User: The target is prefoldin subunit beta, part of a chaperone, from a Thermoprotei archaeon: MSTTIDLRNLPPHLQAEIGRLQQLQEQLQMLIMRRQQWENELREIESAISELEKISENTPVYKIAGPILVASTRDKALQDLKERREIVELHIKTLSRQESLLRKQIEELSKKVSEELSRLRQQAQQTAG
The binder is a 63-residue minibinder, and this is its starting sequence: MRYVAYLLYRRRGDPVLPAQKAVSDESPEEALREALRGAREYLRLVGDDPDDLEIVAQSVVRE

Predicted complex (target, then binder):
Amino acid sequence: MSTTIDLRNLPPHLQAEIGRLQQLQEQLQMLIMRRQQWENELREIESAISELEKISENTPVYKIAGPILVASTRDKALQDLKERREIVELHIKTLSRQESLLRKQIEELSKKVSEELSRLRQQAQQTAG
Amino acid sequence: MRYVAYLLYRRRGDPVLPAQKAVSDESPEEALREALRGAREYLRLVGDDPDDLEIVAQSVVRE
Repeated sequence: MSTTIDLRNLPPHLQAEIGRLQQLQEQLQMLIMRRQQWENELREIESAISELEKISENTPVYKIAGPILVASTRDKALQDLKERREIVELHIKTLSRQESLLRKQIEELSKKVSEELSRLRQQAQQTAG
Repeated sequence: MRYVAYLLYRRRGDPVLPAQKAVSDESPEEALREALRGAREYLRLVGDDPDDLEIVAQSVVRE
């Protein structure tokens, strides 16, 4: 079992760094949730494309436009969905890169905090004798 | 009366130390429980096991 440190006893600069770490982690959580929303849309698009490919080109298709349905064609709907898919895939790729960069920043700051905590723990053990 | 909890935690052997903050109007113990819940949620979101954590440092302060 490890001994838990009381954060109130840490130097103010280390407390500030822990606060910054929390802020970066909140930013990462927001990016992950945003990417997951895009991924949900991508799954819906792929499901719709799959269903449209199963029907004949002459099967009537309708598009939701606010409170109304607007007539369309199978091929037009497929084209629109495939174009939308490309846009959504780009958003996912961009967010994944931003997440990777932020994870690196978090890792670097976290290692700094971890090293400083280790030094303070060692000092407390040496002076407790 | 407001209690603010802070956690610094890790998985065993992991040099990365995520931080978590939580607030409770009820008790210091509830603030810590909320911080632990947040820590597990963060681990789940980043792809880690939410049940495999070790608390490294903590505090609860009254605001």
How does it sit?

Model: Structures and binding calls alike are computed here; nothing has been measured. In the model, the binder's third strand pairs backbone to backbone with the target's Ile5, through Val56 and Gln58, and with Leu7, through Gln58. Its helix sets Tyr42 against target Gln25 and Gln29, and Leu45 against Gln29. Leu17, in a loop, makes a backbone hydrogen bond to Ser110 and rests on Ser114. Ala19 lies on Leu21 and Gln22, with a backbone hydrogen bond to Gln25. This design is the first incumbent.

User: First step: Tyr42→Met, on the helix, giving up the ring that lies against Gln25 and Gln29. Rate it as positive, negative or null for affinity.

Model: Negative, most likely, so the incumbent stays. The model no longer places residue 42 reliably. Met is greasy but lacks the broad aromatic face, which probably matters beside two glutamines.

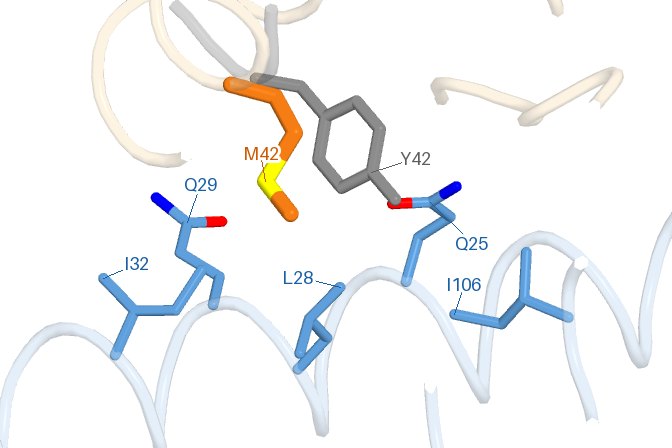
Close-up of Tyr42→Met, old side chain gray, new one orange, and target residues including Gln25, Leu28 and Gln29 blue. Only one of the repeated predictions is pictured each time, with dashes for its possible hydrogen bonds; only those that persist from model to model count as bonds in the text.

User: Next, Leu17→Ser + Pro18→Thr + Val46→His + Val61→Asp. Leu17 holds Ser110 and Ser114, Pro18 grazes Leu21, Gln25 and Ser110, Val46 grazes Leu28, Ile32 and Arg103, and Val61 rests on Arg8. Does the set tend to improve or spoil binding?

Model: It is predicted to spoil it, and the incumbent stands. None of the four new residues is placed with confidence. Each edit swaps a greasy side chain for a more polar one, which may weaken the contact, but the step cannot say which edit matters.

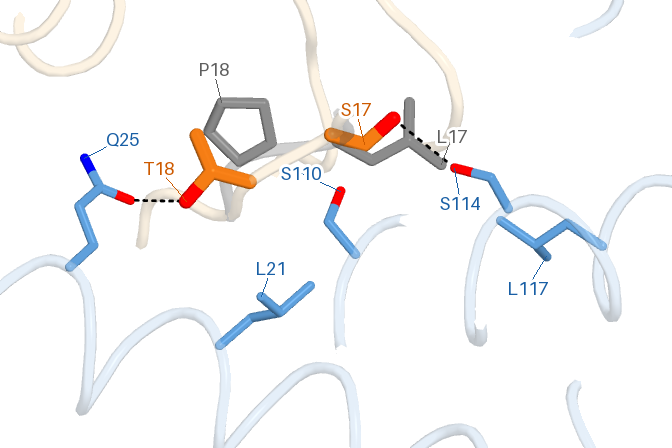
Close-up of Leu17→Ser and Pro18→Thr, with target residues including Gln25, Ser110 and Ser114.

User: How does binding shift, if at all, with Ala19→Thr + Lys21→Tyr + Ala57→Tyr + Val60→Ser? Ala19 sits on Leu21 and Gln22, Lys21 on Gln22, and Ala57 on Ile5 and Leu7, while Val60 only brushes Arg8.

Model: The predicted shift is downward, and the incumbent is kept. Again the model cannot settle any of the new residues. Three of the edits add bulk, so crowding is a plausible cause, though not one this step can isolate.

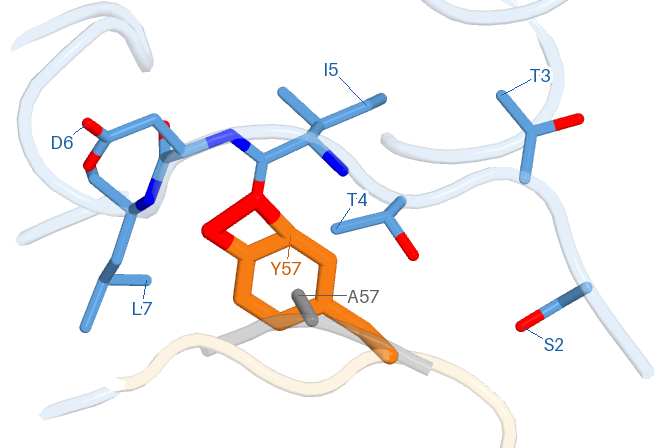
Close-up of Ala57→Tyr, with target residues including Thr4, Ile5 and Leu7.

User: Rate Lys21→Arg + Leu45→Val + Ala57→Gly + Gln58→Glu. Lys21 lies on Gln22 and makes a backbone hydrogen bond to it, Leu45 lies on Gln29, Ala57 on Ile5 and Leu7, and Gln58 on Thr4 beside its backbone pairing.

Model: Strongly positive, most likely; this is the new incumbent. Arg21 still covers Gln22 but loses the backbone bond. Val45 reaches Ile32 as well as Gln29, Gly57 touches only lightly, and Glu58 keeps its contacts. Elsewhere, Leu8 gains Leu7 of the target and Val46 gains Leu28. The extra greasy contact may help, but the four edits share the credit.

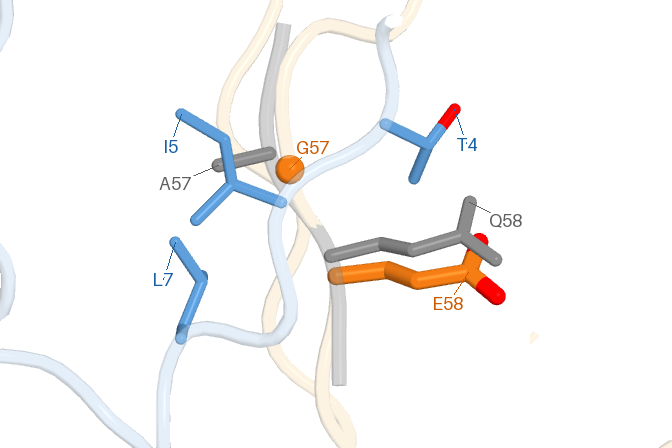
Close-up of Ala57→Gly and Gln58→Glu, with target Thr4, Ile5 and Leu7.

User: On that incumbent, does Leu17→Ala + Val46→Leu + Val56→Gln improve or spoil binding? Leu17 holds Ser110 and Ser114, Val46 lies on Leu28, and Val56 pairs with Ile5 through its backbone.

Model: It is expected to spoil it badly, so the incumbent remains. Ala17 only skims Ser110 and Ser114, and its backbone bond is gone. Leu46 and Gln56 keep their contacts, while Ala19 and Arg21 come off Gln22. Ala is probably too small to fill Leu17's place, though the other two edits may contribute.

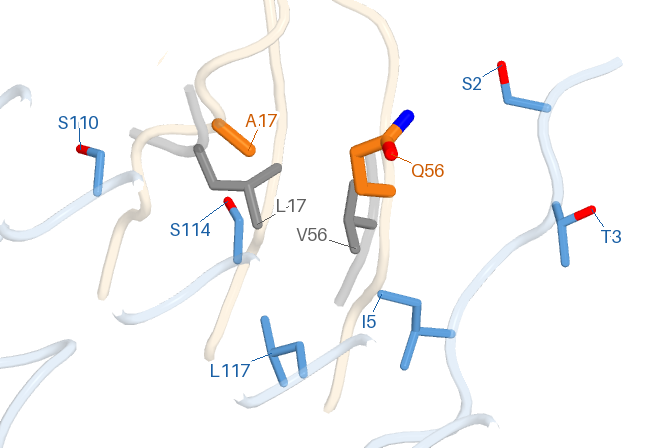
Close-up of Leu17→Ala and Val56→Gln, with target residues including Ile5, Ser110 and Ser114.

User: How does binding shift with Leu7→Arg alone? Leu7, on the first strand, merely grazes the target's own Leu7.

Model: It doesn't shift, by the prediction, and the incumbent is retained. Arg7 finds no steady partner on the target, and neighboring Leu8 lets go of Ile18. With so slight a contact to begin with, there was probably little to lose.

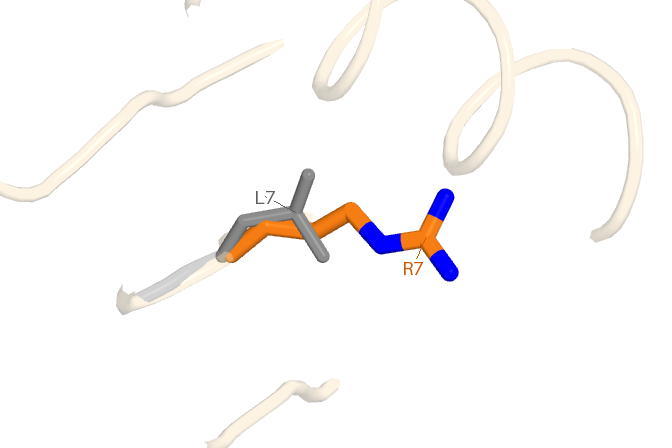
Close-up of Leu7→Arg, with no target residue near enough to be drawn.

User: Rate Gln20→Ala. Gln20, on the second strand, has only a light touch on Gln22.

Model: Positive, most likely, and it becomes the incumbent. Ala20 keeps the same light touch. Tyr42 gains Leu28, while Val16 loses Ser110. A shorter, less polar side chain seems to suit this spot, though the contacts explain the gain only in part.

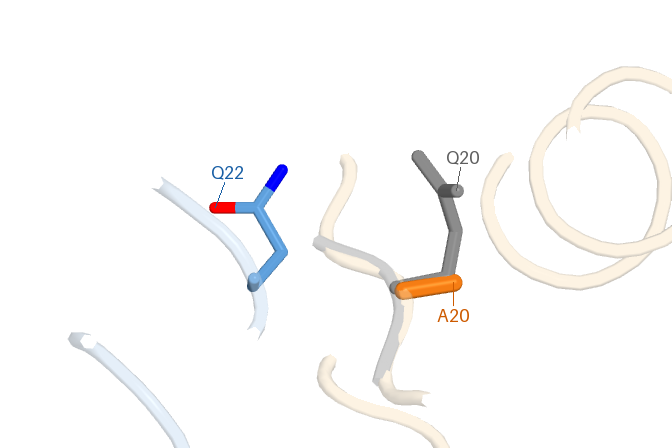
Close-up of Gln20→Ala, with target Gln22.

User: Does Tyr6→His + Arg37→Glu + Ile55→Pro improve or spoil binding? Tyr6 rests on Gly19, Arg37 touches nothing steadily, and Ile55 brushes Thr4.

Model: It seems to do neither, by the prediction, so the incumbent holds. His6 moves to a light touch on target Leu7, Glu37 still has no partner, and Pro55 brushes Thr4 as before. Glu58 loses Thr4. The edits replace mostly weak contacts, but a null for three together could also hide opposing effects.

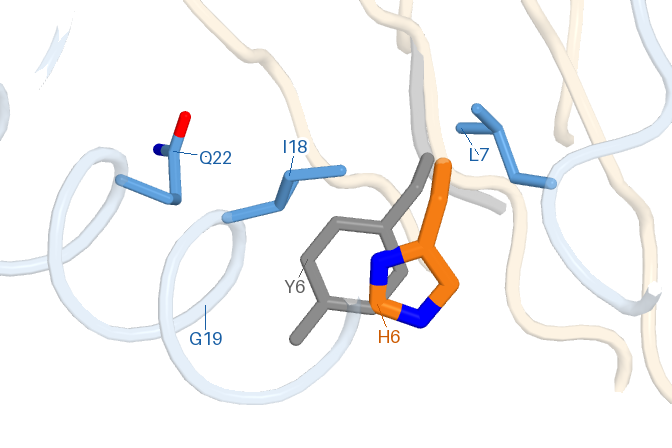
Close-up of Tyr6→His, with target Leu7, Ile18, Gly19 and Gln22.

User: How does binding shift with Leu7→Met + Leu17→Phe + Ala19→Ile? Leu7 grazes target Leu7, Leu17 holds Ser110 and Ser114, and Ala19 sits on Leu21 and Gln22 with its backbone bond to Gln25.

Model: Sharply downward, as modelled, and the incumbent stays. Yet contacts are added: Phe17 reaches Leu117 and Ile19 reaches Ile18, with their earlier ones kept. Meanwhile Tyr42 loses Leu28. The larger side chains may force a poorer fit, but the contacts alone do not explain so large a drop.

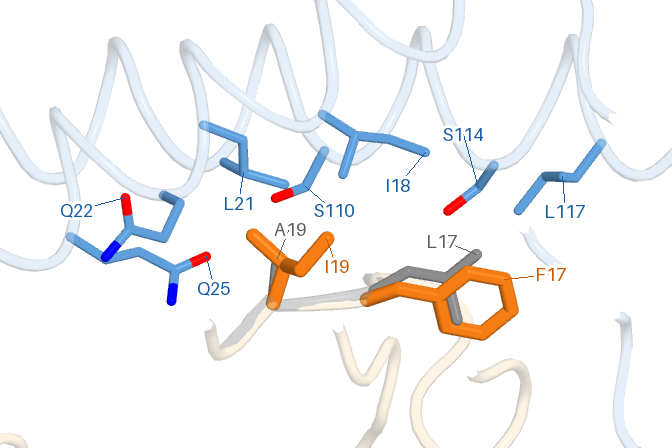
Close-up of Leu17→Phe and Ala19→Ile, with target residues including Ile18, Gln25, Ser114 and Leu117.

User: Rate Pro18→Val on its own. Pro18 skims Leu21, Gln25 and Ser110.

Model: Negative, most likely; the incumbent is unchanged. Val18 settles more firmly on Gln25, and Leu17 picks up Val113 of the target. Nothing in those contacts accounts for the decline.

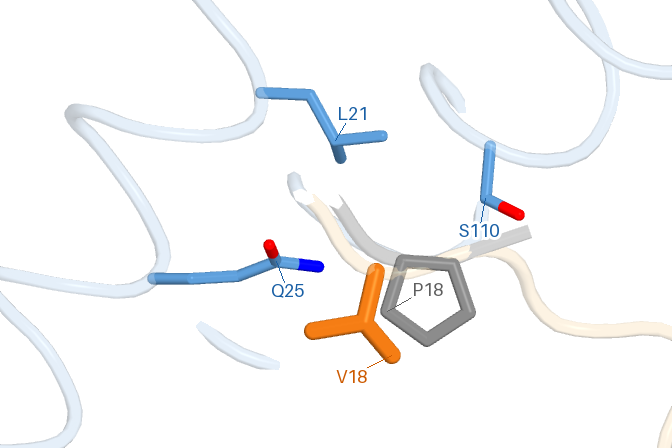
Close-up of Pro18→Val, with target Leu21, Gln25 and Ser110.

User: Does Tyr42→Glu improve or spoil binding? Tyr42 now lies against Gln25, Leu28 and Gln29.

Model: It is predicted to spoil it severely, and the incumbent stays. Glu42 has no reliable placement. It brings a negative charge and no ring, a poor match for greasy Leu28 in particular.

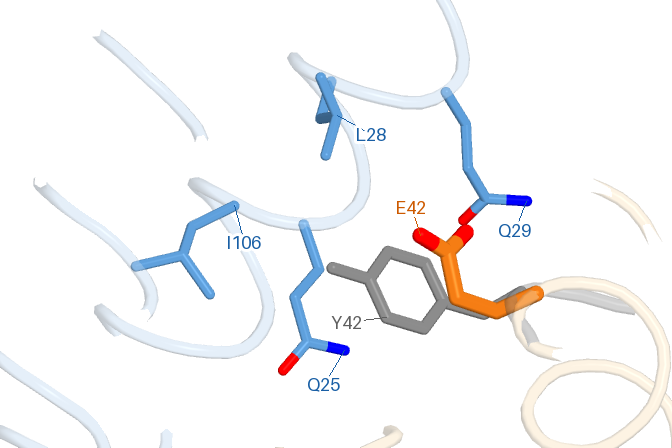
Close-up of Tyr42→Glu, laid onto the earlier design's pose, with target residues including Gln25, Leu28 and Gln29.

User: How does binding shift with Tyr6→Phe + Ala19→Phe + Arg21→Gln + Tyr42→Phe? Tyr6 rests on Gly19, Ala19 on Leu21 and Gln22, Arg21 on Gln22, and Tyr42 on Gln25, Leu28 and Gln29.

Model: Far downward, by the prediction, so the incumbent is kept. Phe6 only grazes target Leu7. Phe19 gains Ile18 but loses Leu21, Gln21 thins to a light touch, and Phe42 keeps both glutamines but not Leu28. A large ring in place of small Ala19 may be one cause; the step cannot separate the four.

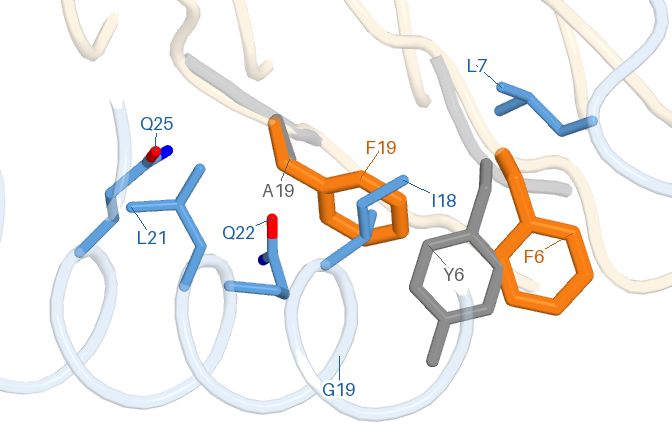
Close-up of Tyr6→Phe and Ala19→Phe, with target residues including Ile18, Gly19, Leu21 and Gln22.

User: Rate Tyr6→Gln + Val45→Phe + Val46→Leu. Tyr6 rests on Gly19, Val45 on Gln29 and Ile32, and Val46 on Leu28.

Model: Strongly negative, most likely, and the incumbent stands. Phe45 loses Ile32, Leu46 swaps Leu28 for a light touch on Arg103, and Gln6 only grazes target Leu7. Tyr42 also loses Leu28. The bulkier helix residues probably fit less well, though Gln6 may share the blame.

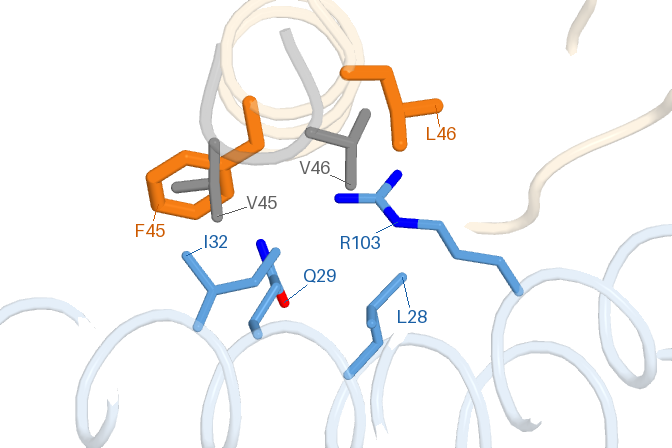
Close-up of Val45→Phe and Val46→Leu, with target Leu28, Gln29, Ile32 and Arg103.

User: Does Pro18→Ser + Ala19→Arg + Ala20→Arg + Val56→Gln improve or spoil binding? Pro18 skims Leu21, Gln25 and Ser110, Ala19 sits on Leu21 and Gln22, Ala20 brushes Gln22, and Val56 pairs with Ile5.

Model: It is expected to spoil it heavily; the incumbent remains. This happens despite new hydrogen bonds, from Ser18 to Gln25, from Arg19 to Gln22, and from the backbone of Gln56 to Arg121. Arg19 loses Leu21 and Tyr42 loses Leu28. Two long, charged side chains where small ones sat may cost more than those bonds return.

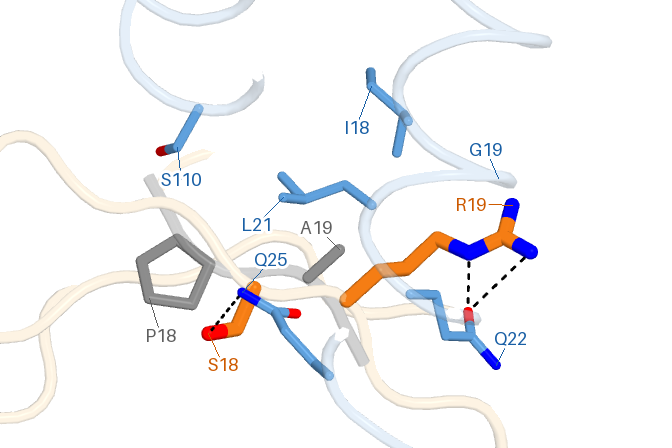
Close-up of Pro18→Ser and Ala19→Arg, with target residues including Leu21, Gln22, Gln25 and Ser110.

User: How does binding shift with Tyr6→His + Ala20→Val + Val56→Ile? Tyr6 rests on Gly19, Ala20 brushes Gln22, and Val56 pairs with Ile5.

Model: Downward, by the prediction, and the incumbent stays. His6 merely skims target Leu7 and Gln22, while Val20 and Ile56 keep what their predecessors had. Val16 even gains Ser110. The contacts leave the cause open, since Tyr6→His also featured in a step that came out null.

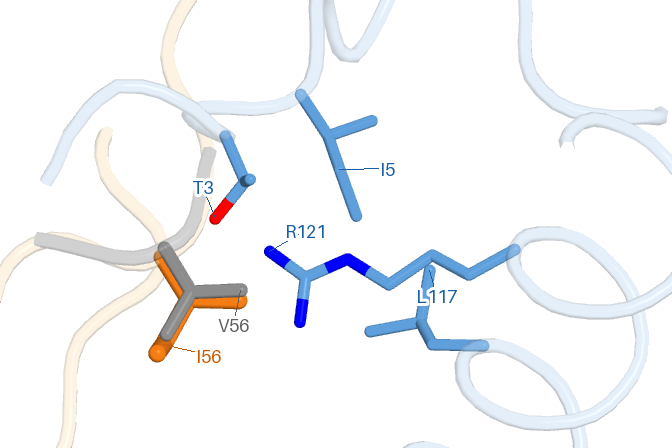
Close-up of Val56→Ile, with target Thr3, Ile5, Leu117 and Arg121.

User: Rate Tyr9→Ser + Tyr42→Asn + Val60→Asp. Tyr9 grazes Gln25, Tyr42 lies on Gln25, Leu28 and Gln29, and Val60 brushes Arg8.

Model: Strongly negative, most likely, so the incumbent holds. None of the three new residues is placed dependably. Loss of the ring at 42 is a likely contributor, in line with the single edits there.

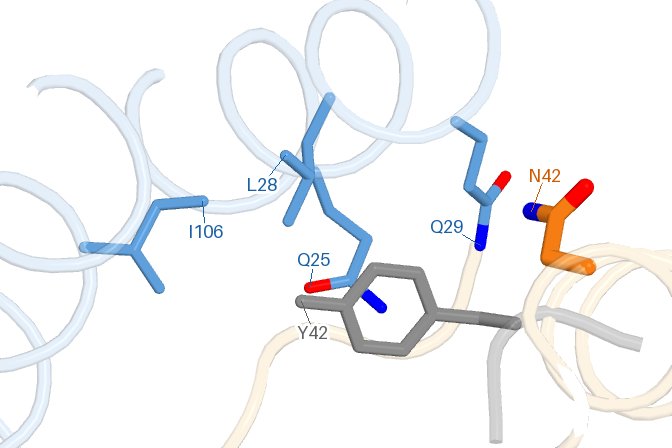
Close-up of Tyr42→Asn, with target Gln25, Leu28, Gln29 and Ile106.

User: Does Pro18→Val + Ile55→Pro + Val56→Ile improve or spoil binding? Pro18 skims Leu21, Gln25 and Ser110, Ile55 brushes Thr4, and Val56 pairs with Ile5.

Model: It is predicted to improve it, making a new incumbent. Val18 only skims Gln25, Pro55 now rests on Thr4, and Ile56 keeps the backbone pairing. Leu17 adds a backbone bond to Gln25 and trades Ser114 for Val113, and Val46 gains Ile32. Tyr42 loses Gln29. Pro18→Val alone came out worse, so the gain belongs to the combination.

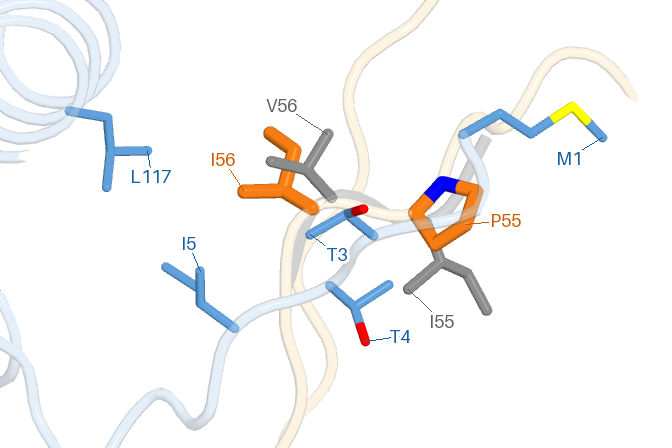
Close-up of Ile55→Pro and Val56→Ile, with target residues including Thr3, Thr4 and Ile5.

User: How does binding shift with Leu7→Arg on this incumbent? Leu7 still only grazes target Leu7.

Model: Upward, by the prediction, and it becomes the incumbent. Arg7 again has no steady target contact, so the contacts do not explain the gain. The same edit was null on an earlier incumbent, which suggests that its value depends on the surrounding sequence.

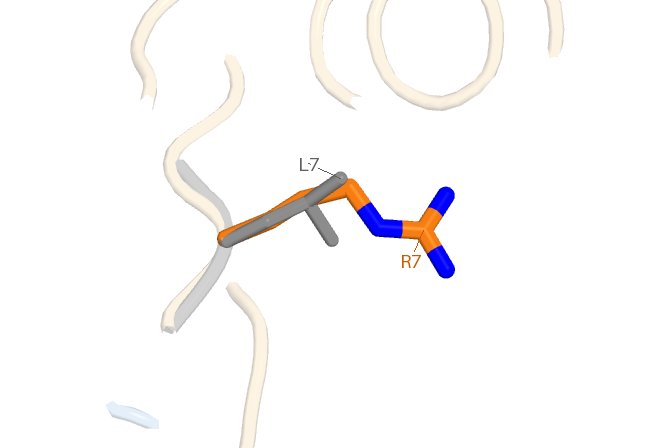
Close-up of Leu7→Arg, with no target residue near enough to be drawn.

User: Where does that leave the design?

Model: That last incumbent is the overall best, predicted to bind far better than the start: MRYVAYRLYRRRGDPVLVAARAVSDESPEEALREALRGAREYLRVVGDDPDDLEPIGESVVRE

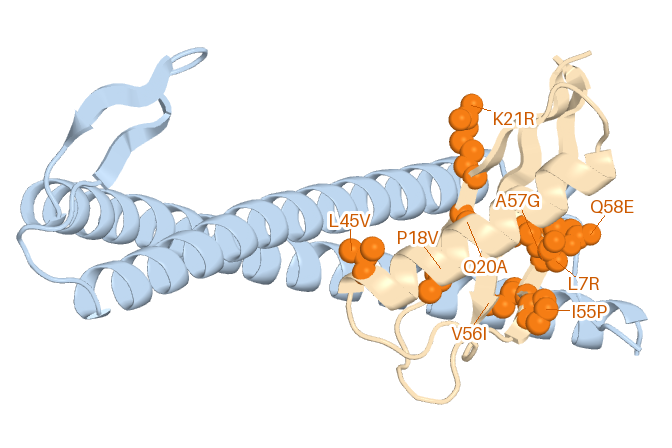
The whole final complex, target pale blue and binder pale orange, with side chains that differ from the start as orange spheres.

User: What does this target want from a binder?

Model: The predictions favor a greasy, well-fitted helix face. Tyr belongs at 42, against Gln25 and Leu28: Met and Glu each failed alone, and Asn and Phe appeared only in losing sets. Val at 45 and 46 suits Leu28, Gln29, Ile32 and Met33, while the set with Phe45 and Leu46 fell.

On the second strand, keep Ala at 19, since Thr, Ile, Phe and Arg all came in losing sets. Ala at 20 helped on its own. Arg at 21 covers Gln22 and arrived in a winning set. In the loop before it, Leu17 looks right: Ser, Ala and Phe there all sat in losing sets.

On the third strand, preserve the backbone pairing of 56 and 58 with Ile5 and Leu7. Gly57 and Glu58 came in with a large gain, but their separate shares are unknown. Positions 7 and 18 depend on context, so retest them as the design changes.

Avoid charge at 42 and bulk at 19, and don't take added contacts or hydrogen bonds as proof of better binding: several losing steps had them.